The target is L-rhamnose mutarotase from Phaeobacter sp. HF9A: MIQRVGRVIGIKPEGIARYKELHSKPWPEIIERLKERNIQNFSIFLREPENLLFSYWEYTGSDYEADFARNSEDQQSKEWWNITSSLQSPLDSKAKDDWWSPMEQVFFQE

The starting design is an 81-residue minibinder: SRPLSPEDRAFLEELEERQAANEADPEVSLDDAYHVRDDLLDLMAANPDATPEDRARMEALLARVNELMFELAVENGVPPV

The site combines a helical stretch of the target (Lys78, Trp80, Trp81, Ser85), a loop (Pro90 to Trp100) and a patch around Phe42 and Trp57. The binder meets it with its second and third helices and its tail, the loop at positions 77 to 81. Structures and outcomes alike come from computer prediction, not from an assay.

Each candidate is made from, and compared with, the reference, the best design so far. Mutations are always in the binder; three-letter residues belong to the target unless marked as the binder's.

Problem: What are serine 29 to threonine, asparagine 76 to histidine and glycine 77 to isoleucine together likely to do to binding?

Solution: Likely nothing. Position 29 still rests on Lys96, the histidine's backbone bonds to Arg7, and the isoleucine touches Trp81 while trading a backbone hydrogen bond with Tyr64 for one with Asn71. Binder Phe70 loses Ser77 and Trp81, so gains and losses may cancel. The reference stays.

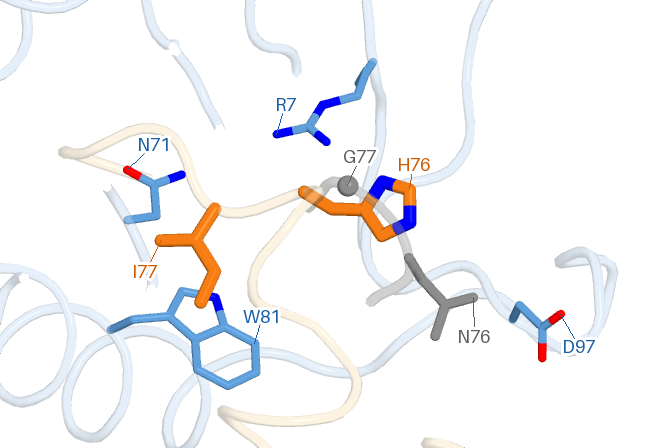
Glycine 77 to isoleucine and asparagine 76 to histidine near Arg7, Asn71, Trp81 and Asp97, with the old binder overlaid on the new pose (old side chains gray, new orange, target blue). In every panel, a dashed line is a polar contact in that particular model; the text counts only contacts that most of the models share.

Problem: Does valine 28 to alanine affect how the binder binds the target?

Solution: It doesn't appear to in the model. This loop valine only grazes Asp97, so trimming it presumably gives up little. The reference is unchanged.

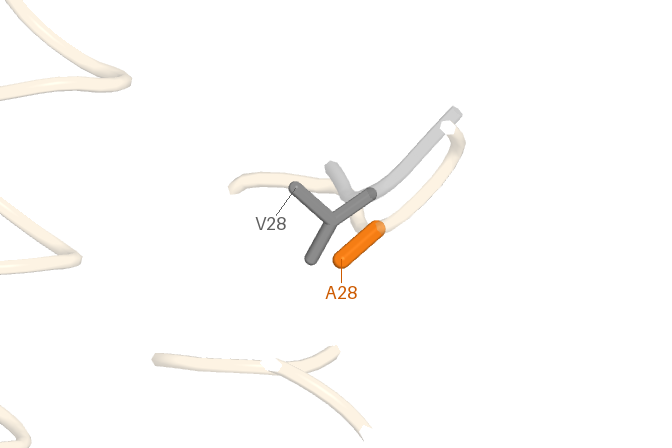
Valine 28 to alanine, with no target residue close enough to draw.

Problem: Is binding lost with leucine 30 to threonine, glutamate 67 to glutamine and valine 78 to proline?

Solution: Yes, predicted binding declines sharply, and the candidate is dropped. The original residues touch Asp97, form a salt bridge with Lys78, and lie against Trp81 and Trp99, respectively. The model cannot place the mutant reliably, so its contacts cannot tell us which change matters.

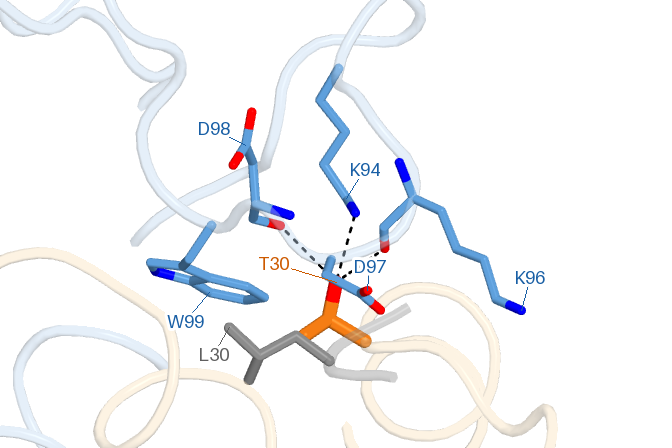
Leucine 30 to threonine near Lys96, Asp97 and Trp99.

Problem: Does proline 80 to glutamine give better affinity than the reference has?

Solution: Yes, better predicted affinity. This tail position keeps its backbone hydrogen bond to Trp80, while the longer side chain reaches Trp81 and hydrogen-bonds to the target's Arg37. Extra reach, or freedom from proline's rigid ring, may explain the gain. This becomes the reference.

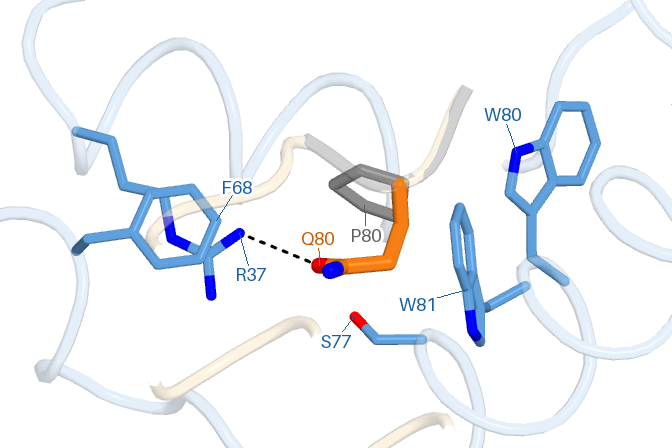
Proline 80 to glutamine near the target's Arg37, Trp80 and Trp81.

Problem: What is glutamine 80 to methionine likely to do to binding?

Solution: Likely nothing. Methionine loses the bond to the target's Arg37 but keeps Trp80 and Trp81. That suggests the polar tip matters less than a flexible chain lying against Trp81. Glutamine stays.

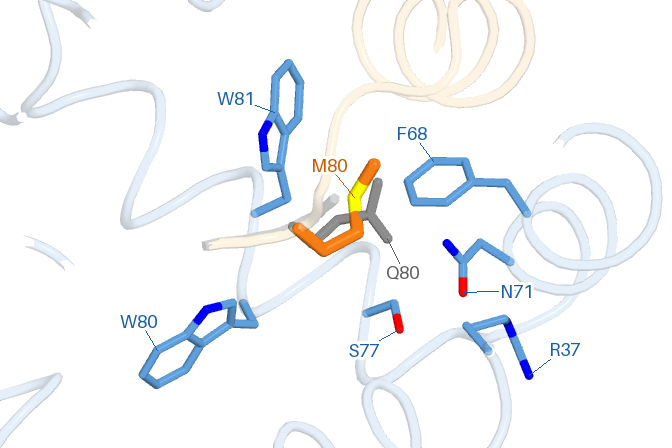
Glutamine 80 to methionine near the target's Arg37, Trp80 and Trp81.

Problem: Does glycine 77 to aspartate affect binding?

Solution: It seems to: predicted binding weakens. At the start of the tail, aspartate touches Tyr64 and Phe68 but loses glycine's backbone hydrogen bond to Tyr64 and brings negative charge near Glu65. Either could be the cost, and glycine stays.

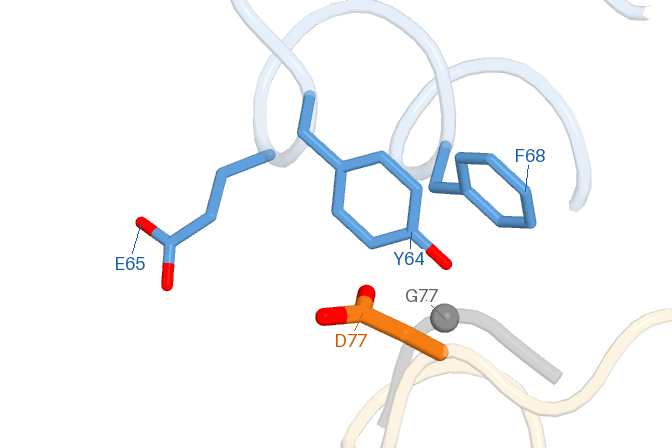
Glycine 77 to aspartate near Tyr64, Glu65 and Phe68.

Problem: Is binding lost with glutamate 67 to arginine, valine 78 to leucine and valine 81 to phenylalanine?

Solution: Yes, predicted binding falls steeply. Arginine bonds to Asn82 but cannot keep the salt bridge with positive Lys78. Leucine leaves Trp81 and Trp99 for Asp98, while phenylalanine reaches Ile30, Leu34 and Trp80. The pose shifts, and binder Asp31 loses its salt bridge with Lys94. No single mutation can be blamed, and none is kept.

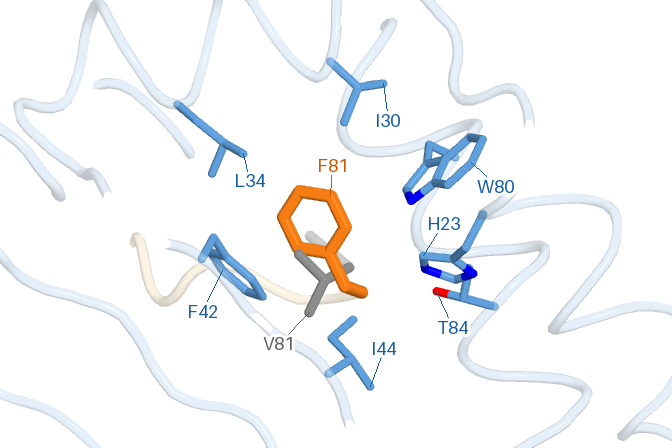
Valine 81 to phenylalanine among Ile30, Leu34, Phe42 and Trp80.

Problem: Do arginine 37 to methionine, glutamate 67 to aspartate and valine 81 to serine give better affinity?

Solution: No, far poorer predicted affinity. Aspartate preserves the Lys78 salt bridge, but methionine, on the second helix, gives up hydrogen bonding to Ser85 and touches Trp99. Serine finds new polar partners yet loses valine's packing against Ile44 and Trp100. A small polar residue may suit this hydrophobic pocket poorly, though the effects are entangled. The reference stands.

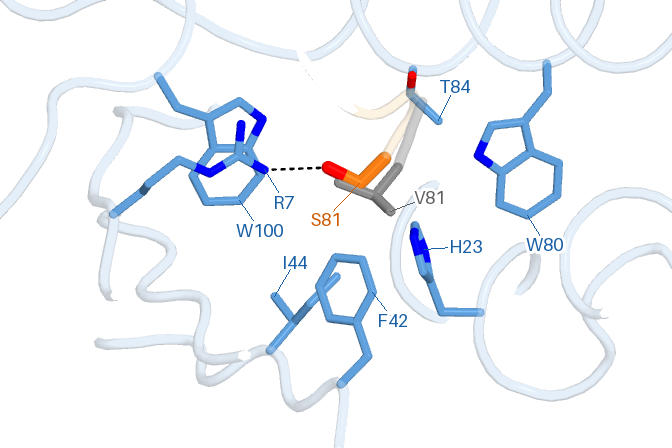
Valine 81 to serine near His23, Phe42, Ile44 and Trp100.

Problem: What are arginine 37 to glutamine, proline 79 to glutamine and valine 81 to phenylalanine likely to do to binding?

Solution: Likely enhance it. Position 37 still hydrogen-bonds to Ser85. Position 79 keeps proline's contacts with Phe42 and Trp57, adds Trp100, and hydrogen-bonds to Arg7 and Ser55 on the target's strands. Phenylalanine spreads across Ile30, Leu34, Phe42 and Trp80. Fuller packing and satisfied polar groups plausibly help, but the credit is shared, and the same phenylalanine has already appeared in a much poorer candidate. All three enter the new reference.

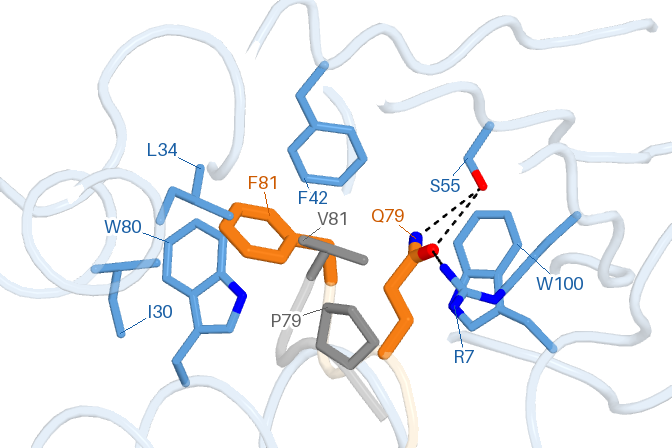
Valine 81 to phenylalanine and proline 79 to glutamine near Arg7, Ile30, Leu34, Phe42, Ser55 and Trp80.

Problem: Does glutamate 71 to proline affect binding?

Solution: It doesn't appear to in the model. Neither residue makes lasting contact with the target. Proline can disturb a helix, and binder Leu30 does lose Asp97, but with no evident cost. Glutamate stays.

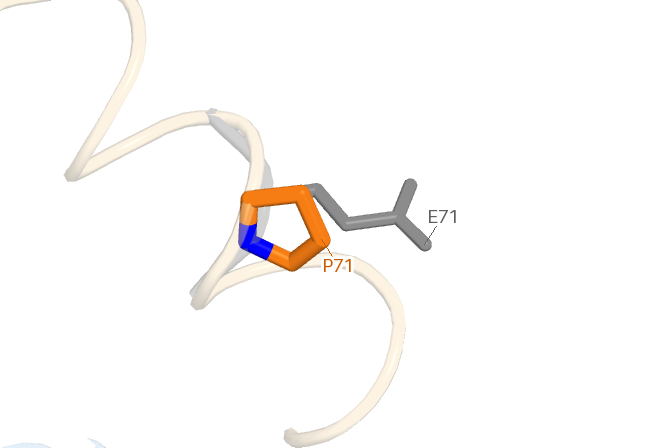
Glutamate 71 to proline, with no target residue within drawing range.

Problem: Is binding lost with phenylalanine 70 to isoleucine?

Solution: Yes, predicted binding declines greatly. From the third helix, phenylalanine covers Glu73, Ser77, Lys78 and Trp81. Isoleucine reaches only the last two, and binder Glu67 loses its salt bridge with Lys78. A short, branched chain probably cannot span this surface. Phenylalanine stays.

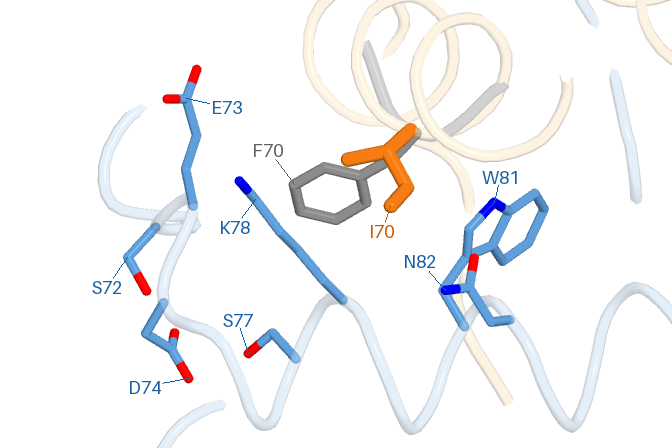
Phenylalanine 70 to isoleucine near Glu73, Ser77, Lys78 and Trp81.

Problem: Does phenylalanine 70 to methionine give better affinity?

Solution: No, about equal predicted affinity. Methionine covers Ser77, Lys78 and Trp81, and the neighbouring salt bridge survives. Reach therefore seems more important than an aromatic ring. The reference is unchanged.

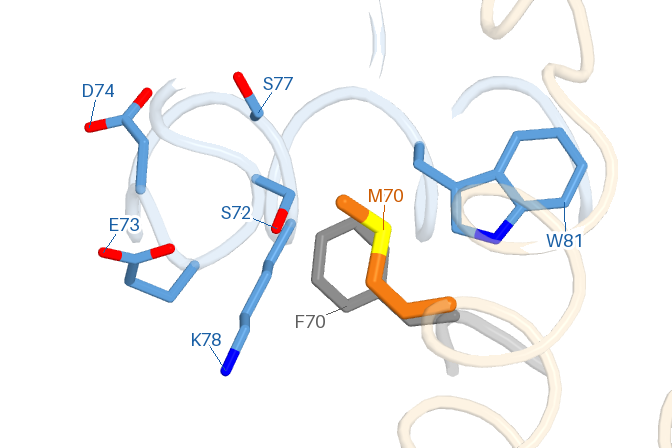
Phenylalanine 70 to methionine near Ser77, Lys78 and Trp81.

Problem: What are leucine 30 to valine, phenylalanine 70 to leucine and glutamine 79 to glutamate likely to do to binding?

Solution: Likely diminish it greatly. Valine stays near Asp97 and Trp99 but loses a backbone hydrogen bond, and leucine retains only Trp81. Glutamate gains a salt bridge with Arg7 while losing Ser55 and the aromatic packing. The new charge pair apparently cannot offset the combined losses, and the candidate is dropped.

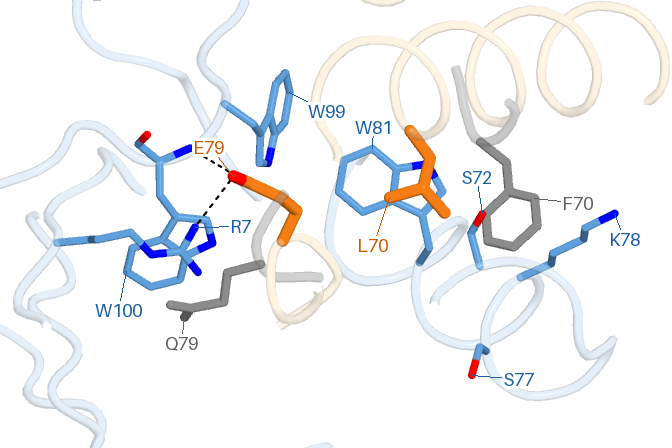
Glutamine 79 to glutamate and phenylalanine 70 to leucine near Arg7, Ser77, Trp81 and Trp100.

Problem: Does tyrosine 34 to arginine affect binding?

Solution: It seems to: predicted binding weakens sharply. Both residues lie against Pro90 and Trp99, so the direct contacts don't explain it. A flat ring may fit there better than a flexible, charged chain, and nearby binder Leu30 also loses Asp97. Tyrosine stays.

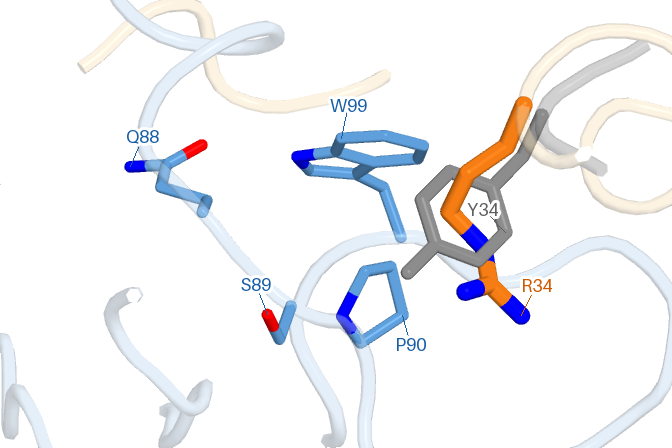
Tyrosine 34 to arginine near Pro90 and Trp99.

Problem: Is binding lost with leucine 41 to isoleucine?

Solution: No, it is predicted to be preserved. Both touch Ser86 from the second helix, a contact that seems indifferent to branching. The reference keeps leucine.

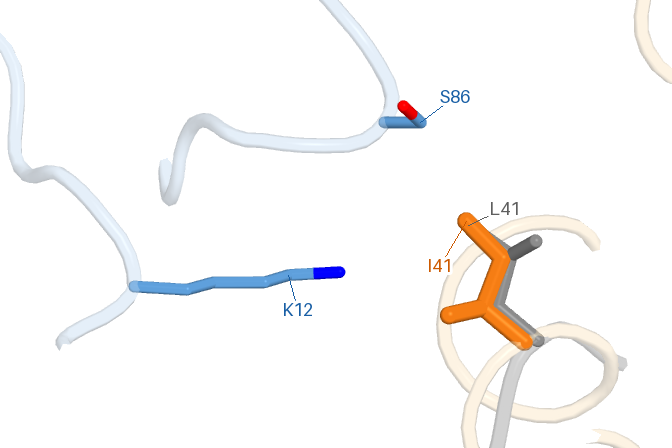
Leucine 41 to isoleucine near Lys12 and Ser86.

Problem: Does glycine 77 to aspartate give better affinity on the present reference?

Solution: No, about equal predicted affinity. Glycine here already lacks the Tyr64 hydrogen bond, and aspartate only brushes Tyr64 and Phe68, with no close approach to Glu65. That may be why the earlier penalty vanishes. Glycine stays.

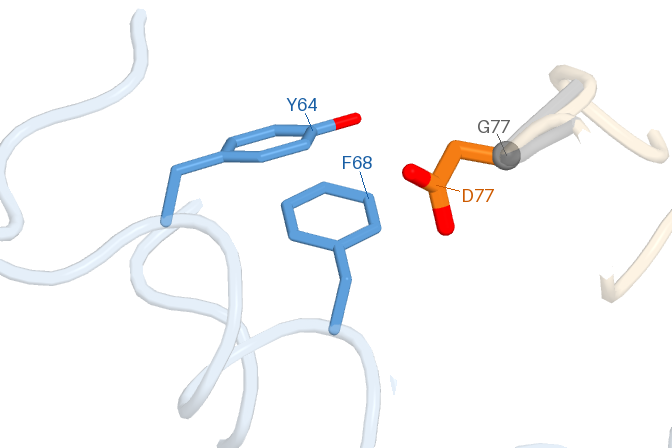
Glycine 77 to aspartate near Tyr64 and Phe68.

Problem: What is glutamine 79 to arginine likely to do to binding?

Solution: Likely diminish it. Arginine keeps the aromatic packing and the Ser55 bond, but replaces a hydrogen bond to Arg7 with a positive charge beside it. Repulsion is the probable cost, and glutamine stays.

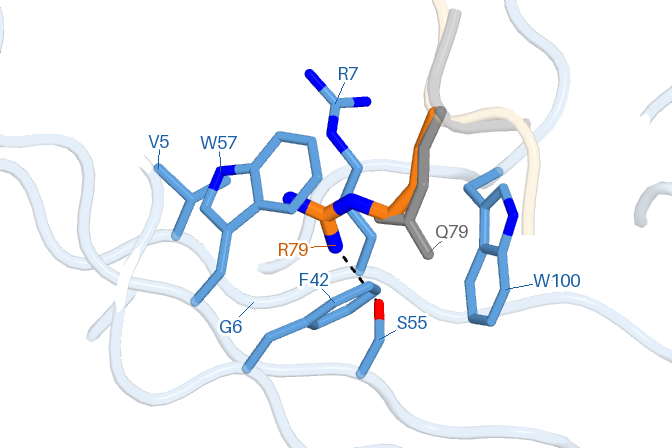
Glutamine 79 to arginine near Arg7, Phe42, Ser55, Trp57 and Trp100.

The best design overall carries arginine 37 to glutamine, proline 79 to glutamine, proline 80 to glutamine and valine 81 to phenylalanine. Its interface is confidently modelled, and it is predicted to bind far better than the start.

Its sequence is: SRPLSPEDRAFLEELEERQAANEADPEVSLDDAYHVQDDLLDLMAANPDATPEDRARMEALLARVNELMFELAVENGVQQF

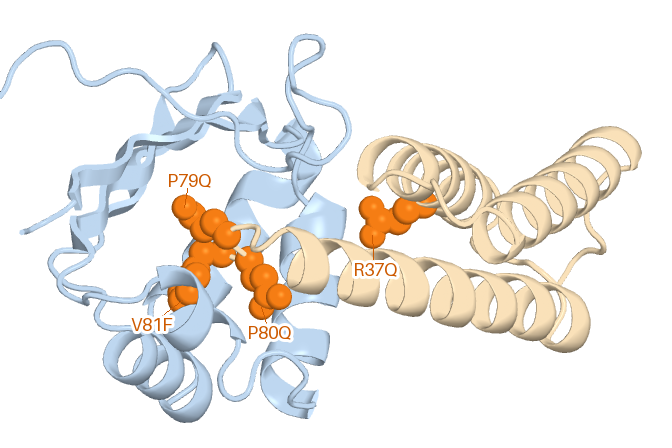
The final complex, with the target pale blue, the binder pale orange and the changed side chains as orange spheres.

What does this target want from a binder? In the tail, the predictions favor a neutral hydrogen-bonding side chain at 79 for Arg7 and Ser55, a long flexible one at 80 against Trp81, and a large hydrophobe at 81 among Ile30, Leu34, Phe42 and Trp80. On the helices, they favor tyrosine at 34 against Pro90 and Trp99, phenylalanine or methionine at 70, a hydrogen-bonding residue at 37 for Ser85, and an acid at 67 for Lys78. The better designs also keep valine at 78 between Trp81 and Trp99. The preferences at 37, 67, 78 and 81 rest only on combined mutations, so they are less certain.

The predictions argue against arginine at 34 or 79, a short branched chain at 70, and an acid at 77 when it sits close to Glu65.